Client: The target is cysteine dioxygenase from a Rhodospirillaceae bacterium.

Target sequence: MDKLINTGECLSRGQAESYDLISDFCKSVGDLATNYSSAIIASKVPRLLTPLLVDNDFLLPEQRLLKGDDYEKYEIFLCPNDLFSVLAIVWPAGIYSPIHDHQTWCAFGVLEGEIEESKYALVNSQNNLCKANLTESVCHQKGAVTYMSSERNIHRIHNPGKDPAISIHVYGGNYKKIGANVDQIYNT

Starting minibinder: MSADDAPRIRLTVRLESEGLSASAAVDVPLPPEEADTPEGRVALDAARRALVHVLRRRLRRREAARR

Consultant: The structures and binding effects here are computed, not measured, and may be mistaken.

Client: Ala46, on the binder's helix, only grazes the target's Asp24 and Pro51. Is it true that Ala46→Val would leave binding unaffected?

Consultant: Yes, predicted binding is essentially unchanged. Valine packs against target Pro51, but that extra nonpolar contact apparently adds little. The starting design remains the template, the design on which each substitution is made.

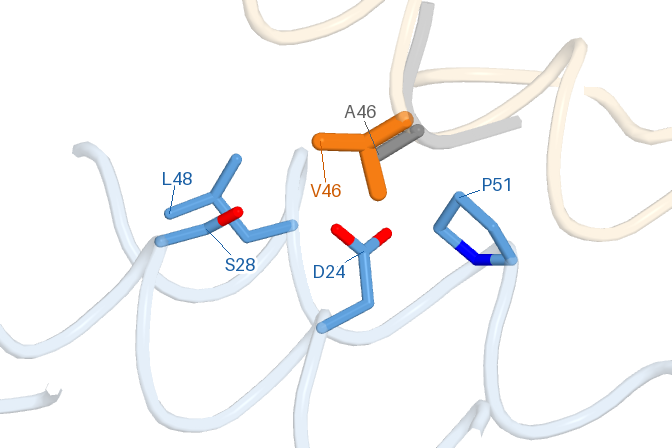
Ala46→Val beside target Asp24, Ser28, Leu48 and Pro51, with the old side chain gray, the new one orange and target residues blue. Only one of the repeated predictions is pictured each time, with dashes for its possible hydrogen bonds; the text counts only contacts that most of the models share.

Client: The binder's strand residue Val26 rests on target Thr50 and Val54. On its helix, Ala43 meets target Arg47, while His53 touches Tyr19 and hydrogen-bonds to Asp55. Do Val26→Asp, Ala43→Gln and His53→Ile together make a better binder?

Consultant: No, a far worse one in the prediction, with no reliable placement on the target. Burying a charge and losing a hydrogen bond could each be costly, but their effects can't be separated. The template stands.

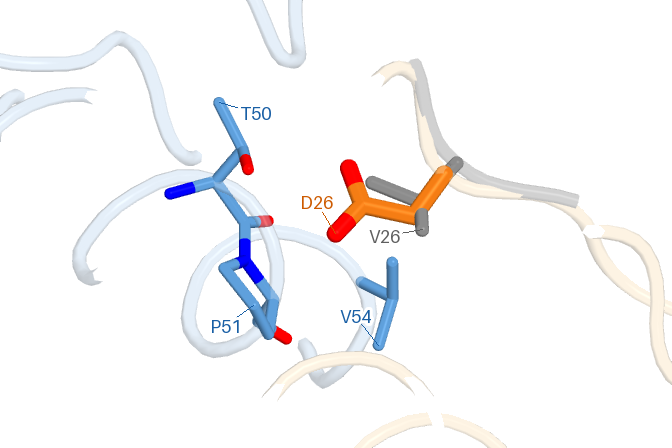
Val26→Asp near target Thr50, Pro51 and Val54, with the variant laid onto the earlier pose.

Client: The binder's Ala47 lies against target Pro51. Verdict on Ala47→Pro?

Consultant: Strongly detrimental, by prediction, and no convincing complex forms. Proline lacks the backbone NH needed within a helix, so it probably distorts this one where it meets the target. Alanine stays.

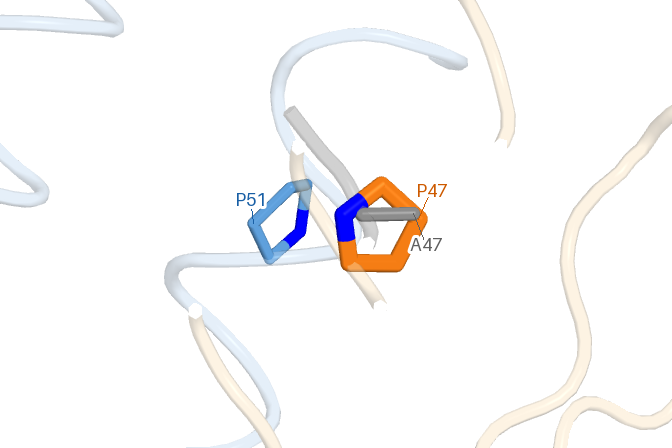
Ala47→Pro next to target Pro51.

Client: In the binder, loop residue Leu30 packs against target Arg47, Leu51 brushes target Val54, and Arg57 forms salt bridges with target Asp55 and Asp57. Is the variant with Leu30→Tyr, Leu51→Trp and Arg57→Glu a weaker or stronger partner?

Consultant: Weaker, the prediction suggests, and it sits differently. Neither aromatic residue holds a contact, and Glu57 ends up against target Leu134. Repulsion from the aspartates is a plausible cause, though the bulky rings may contribute. None is kept.

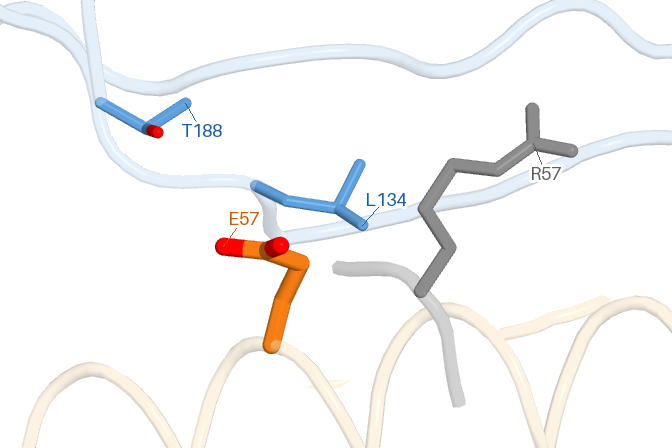
Arg57→Glu near target Leu134 and Thr188, with the old binder laid onto the new pose.

Client: Binder Val54 packs against the target's own Val54 and Asp55, beside the light touch from binder Leu51. True or false: a variant with Leu51→Trp and Val54→Tyr would outperform the template.

Consultant: False, it is predicted to underperform badly, with no dependable binding position. Two large rings on neighboring helical turns may overcrowd this patch. The template is unchanged.

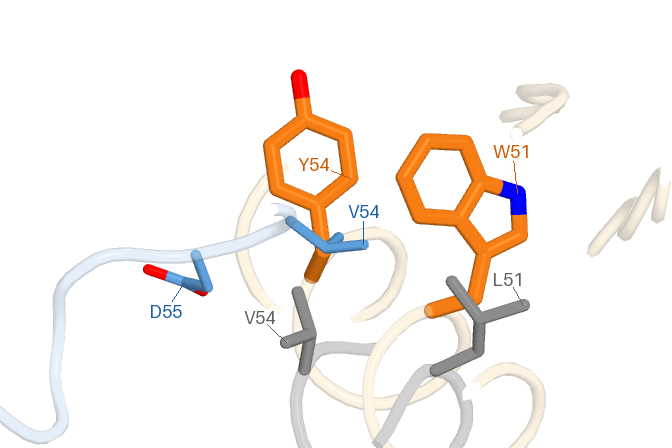
Val54→Tyr and Leu51→Trp beside target Val54 and Asp55.

Client: Ala3, near the binder's N-terminus, has no lasting target contact, and Leu30 leans on target Arg47. Quick sanity check on Ala3→Val with Leu30→Met: gain, loss, or wash?

Consultant: A predicted gain, and this becomes the template. Val3 has no lasting contact either, while Met30 keeps the packing on Arg47. The backbone of binder Pro29 now hydrogen-bonds to that arginine, and binder Glu34 adds a salt bridge to target Lys44. Flexible methionine may let the loop settle better, but neither substitution is tested alone.

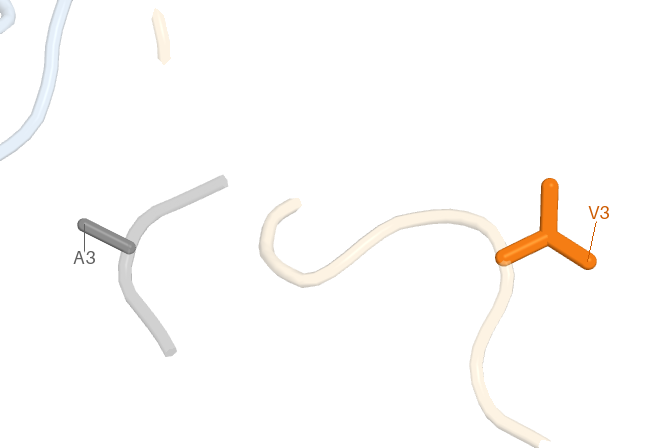
Ala3→Val, with the old binder laid onto the new pose and no target residue close enough to draw.

Client: The binder's helical Ala50 sits on target Pro51. Would Ala50→Arg leave binding unaffected?

Consultant: Yes, it is modelled as about equal. The arginine packs on target Leu21, Pro51 and Val54, hydrogen-bonds to the backbone of Pro51 and Asp55, and forms a salt bridge with Asp57. Meanwhile binder Ala47 loses touch with Pro51. That loss, and the cost of immobilizing and dehydrating a long charged side chain, may cancel the benefit. The template keeps Ala50.

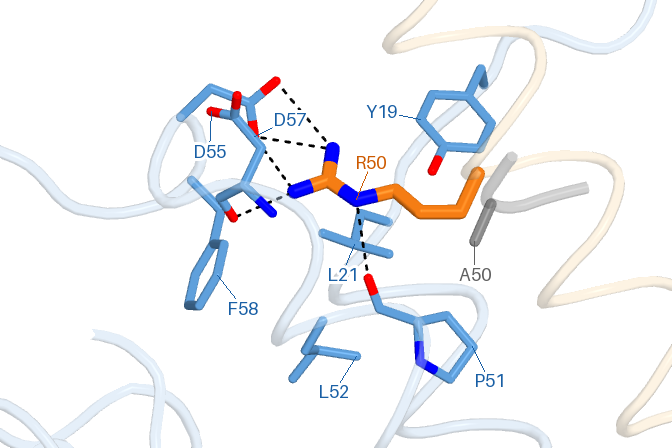
Ala50→Arg among target Tyr19, Leu21, Pro51, Asp55 and Asp57.

Client: Binder Met30 packs on target Arg47. Does Met30→Gln improve the binder?

Consultant: No, it makes a much worse one by prediction, with no well-defined complex. Glutamine is similar in length but ends in a polar amide. Since leucine and methionine both fit, the position probably needs a nonpolar chain against the arginine's hydrocarbon stem. Met30 stays.

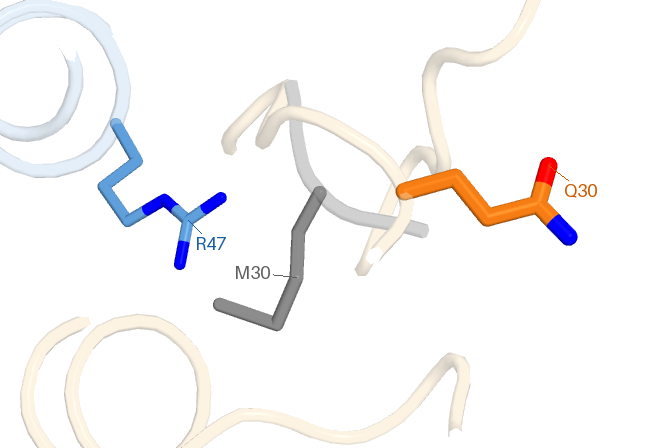
Met30→Gln beside target Arg47, with the variant laid onto the earlier pose.

Client: Binder Pro29 packs on target Pro46 and Arg47, hydrogen-bonding to the latter through its backbone. Ala46 skims target Asp24, Ser28, Leu48 and Pro51, and Ala50 rests on Pro51. Verdict on Pro29→Arg, Ala46→Gln and Ala50→Gly?

Consultant: Very detrimental, as computed, with no trustworthy pose. The new arginine could repel target Arg47, glutamine could crowd its site, and glycine could loosen the helix. Which matters most is unresolved, and all are dropped.

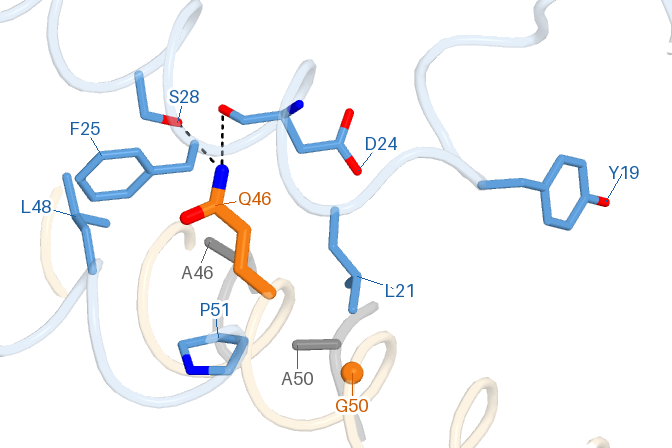
Ala46→Gln and Ala50→Gly near target Leu21, Asp24, Ser28, Leu48 and Pro51.

Client: Binder Glu34, in the loop, forms salt bridges with target Lys44 and Arg47. Glu39, on the helix, pairs with Arg47 and packs on Tyr36 and Lys44, while Ala50 contacts Pro51. Do Glu34→Trp, Glu39→Asp and Ala50→Arg give a weaker or stronger partner?

Consultant: Much weaker, the model indicates, and it finds no secure placement. Ala50→Arg alone is neutral, which casts suspicion on the other two. Tryptophan removes a charge and aspartate shortens the reach of another, probably loosening the hold on this basic patch. The template remains.

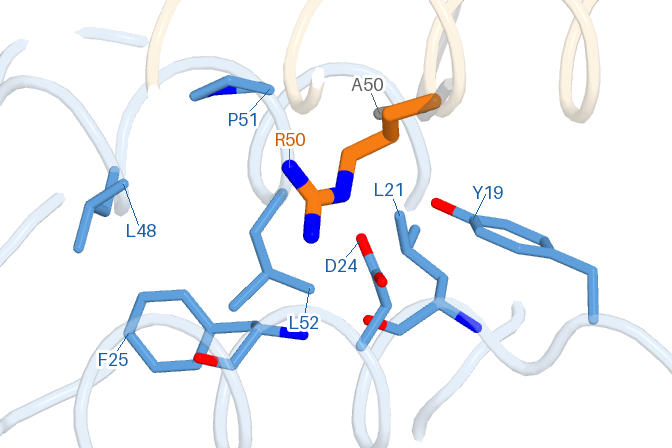
Ala50→Arg near target Tyr19, Leu21, Asp24 and Pro51, with the variant laid onto the earlier pose.

Client: Besides those contacts from Glu34 and Ala50, binder His53 lies against target Tyr19. True or false: Glu34→Tyr, Ala50→Tyr and His53→Leu together would beat the template.

Consultant: False, the variant is expected to fall far short, with no credible complex. The salt bridging by Glu34 is again sacrificed, and a rigid ring at binder position 50 may not adapt as arginine can. Leucine's share is unknown. Nothing carries forward.

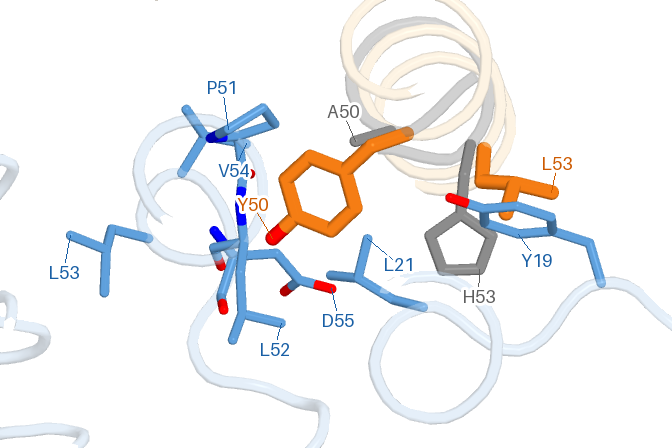
Ala50→Tyr and His53→Leu near target Tyr19, Leu21, Pro51 and Asp55, with the variant laid onto the earlier pose.

Client: Binder Glu39 engages target Tyr36, Lys44 and Arg47, Ala46 lightly touches the area around Pro51, and Leu51 now packs on target Val54. Glu39→Pro, Ala46→Val and Leu51→Gln: gain, loss, or wash?

Consultant: A large predicted loss, leaving the pose undetermined. Ala46→Val is harmless in the starting design, so the likelier causes are proline removing a salt bridge and glutamine replacing nonpolar packing. The template holds.

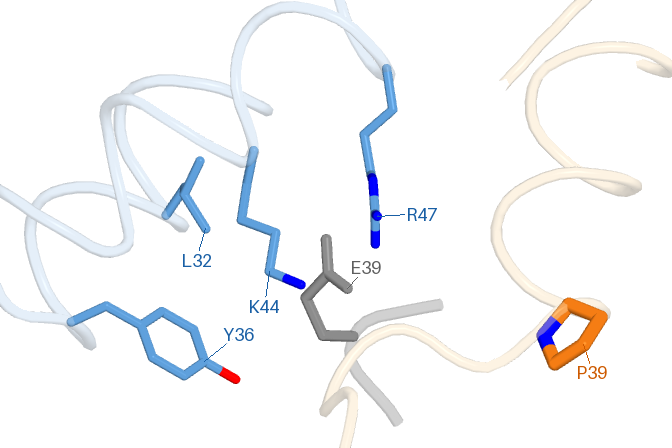
Glu39→Pro near target Leu32, Tyr36, Lys44 and Arg47, with the variant laid onto the earlier pose.

Client: Along the binder's helix, Arg49 forms a salt bridge with target Asp24, both Arg49 and His53 touch Tyr19, and Val54 packs on Asp55. Is it true that Arg49→Glu, His53→Ala and Val54→Thr would leave binding unaffected?

Consultant: No, predicted binding drops sharply, and no clear pose emerges. Glutamate would face a like charge at target Asp24, while the other substitutions reduce nonpolar surface. Any of these could contribute, and none is retained.

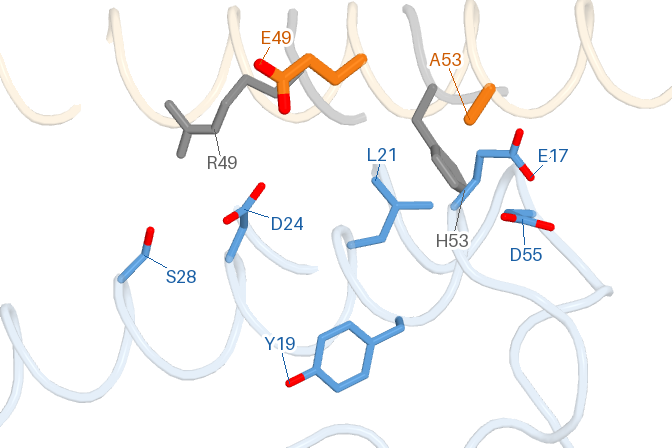
Arg49→Glu and His53→Ala near target Glu17, Tyr19, Asp24 and Asp55.

Client: The binder's Asp4, in its N-terminal loop, and Arg8 and Ser21, on its strands, make no persistent target contacts. Do Asp4→Glu, Arg8→His and Ser21→Thr make it a better binder?

Consultant: Yes, by prediction they do, and all three enter the template. Glu4 hydrogen-bonds to target His140, perhaps thanks to its longer reach. His8 and Thr21 still hold no contact, though threonine's preference for strands could steady the fold. The credit belongs to the set.

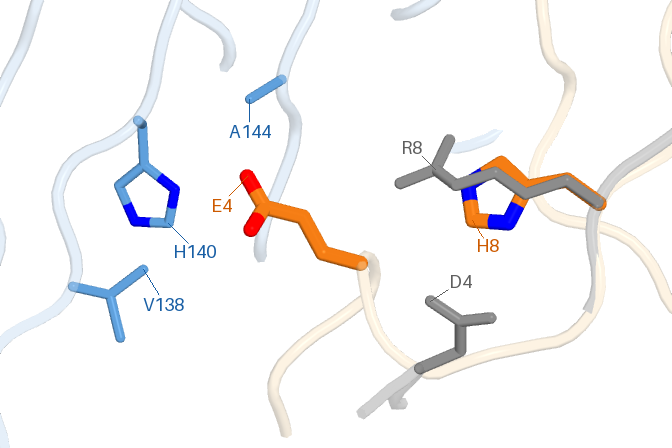
Asp4→Glu and Arg8→His, with target Val138, His140 and Ala144 drawn and the old binder laid onto the new pose.

Client: Binder Asp27, on a strand, just reaches target Thr50. Glu39 packs on Lys44 and pairs with Arg47, and Ala47 meets Pro51. Verdict on Asp27→Tyr, Glu39→Lys and Ala47→Arg?

Consultant: Severely detrimental in the prediction, with no reliable docking. Lysine brings positive charge to a positive patch, and arginine may not fit where alanine does, although neither is isolated. The template is kept.

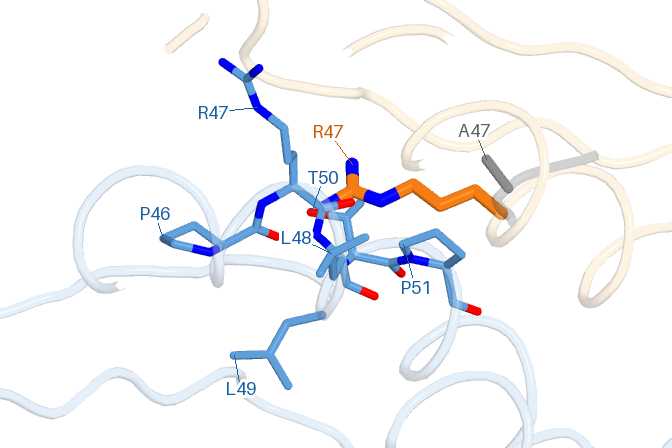
Ala47→Arg near target Pro46, Arg47, Thr50 and Pro51, with the variant laid onto the earlier pose.

Client: In this template, binder Val3 packs on the target strand at Val145, Thr146 and Tyr147, and Glu4 bonds to His140. Helical Asp45 has no regular contact. Is the Val3→Arg, Glu4→Pro and Asp45→Glu variant weaker or stronger?

Consultant: Weaker, as modelled. None of the new residues keeps hold of the target. Binder Pro29 gains packing on Val145 and Glu39 a hydrogen bond to Tyr36, but both lose their polar links to target Arg47. This suggests the N-terminus is a useful anchor, and Val3, Glu4 and Asp45 stay.

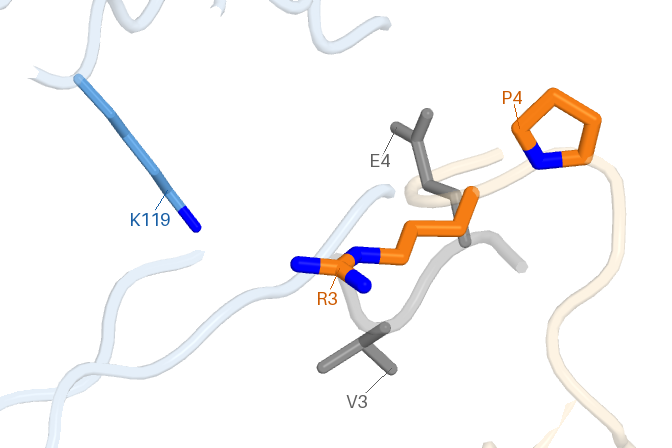
Val3→Arg and Glu4→Pro, with target Lys119 drawn and the old binder laid onto the new pose.

Client: Binder His53 packs on target Tyr19 and, in this template, hydrogen-bonds to Asp55. True or false: His53→Asn would outperform the template.

Consultant: True, it is predicted to do so, and it is adopted. Asparagine keeps the Asp55 bond and packs on target Glu17. Binder Ala46 gains packing on Pro51, Arg49 on Leu21, and Glu39 a hydrogen bond to Tyr36. In exchange, binder Val26 leaves Thr50, and Pro29 and Glu39 lose their polar links to Arg47. The smaller hydrogen-bond donor may let the helix seat better.

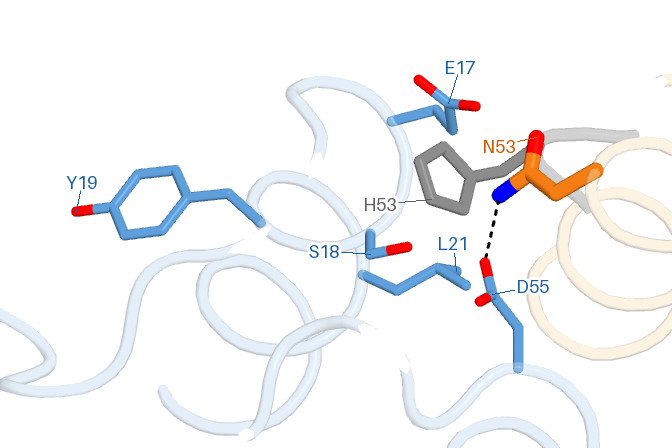
His53→Asn among target Glu17, Ser18, Tyr19, Leu21 and Asp55.

Client: Which design comes out best overall?

Consultant: That one, carrying Ala3→Val, Asp4→Glu, Arg8→His, Ser21→Thr, Leu30→Met and His53→Asn. It is predicted to bind far better than the start, with a confidently modelled interface.

Final sequence: MSVEDAPHIRLTVRLESEGLTASAAVDVPMPPEEADTPEGRVALDAARRALVNVLRRRLRRREAARR

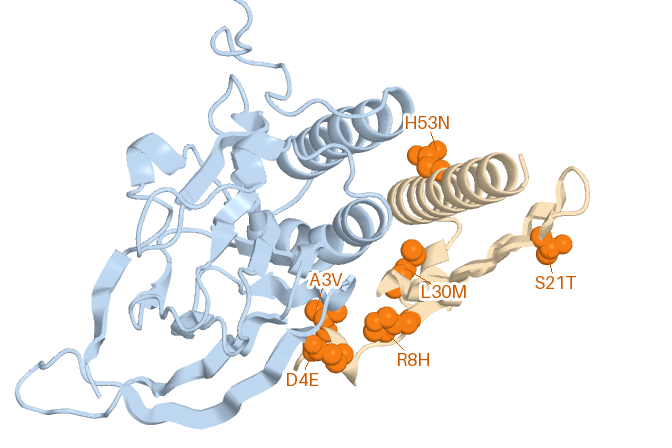
The final complex, with the target pale blue, the binder pale orange and side chains that differ from the start as orange spheres.

Client: What does this target want from a binder?

Consultant: The predictions favor a compact nonpolar center flanked by complementary charges. Binder Ala46 and Ala50 cover target Pro51, and binder Val26 and Val54 meet target Val54. Larger residues at binder position 46 or 50 can be tolerated but bring no predicted gain. Target Arg47 is best surrounded by nonpolar side chains, here Val28, Pro29, Met30 and Ala43.

On one flank, the predictions favor acids: binder Glu34 pairs with target Lys44 and Arg47, and Glu39 bonds to Tyr36. On the other they favor bases, with binder Arg49 facing target Asp24, Arg57 facing Glu17, Asp55 and Asp57, and Arg60 facing Glu17. Binder position 53 suits a small hydrogen-bond donor for Asp55. At the N-terminus, nonpolar Val3 rests on the target's Val145 strand, and Glu4 reaches His140.

The clearest things to avoid are proline at binder position 47 and polar glutamine at 30. The predictions also disfavor reversing the flanking charges or crowding the center with aromatic rings, though that evidence comes only from combined substitutions.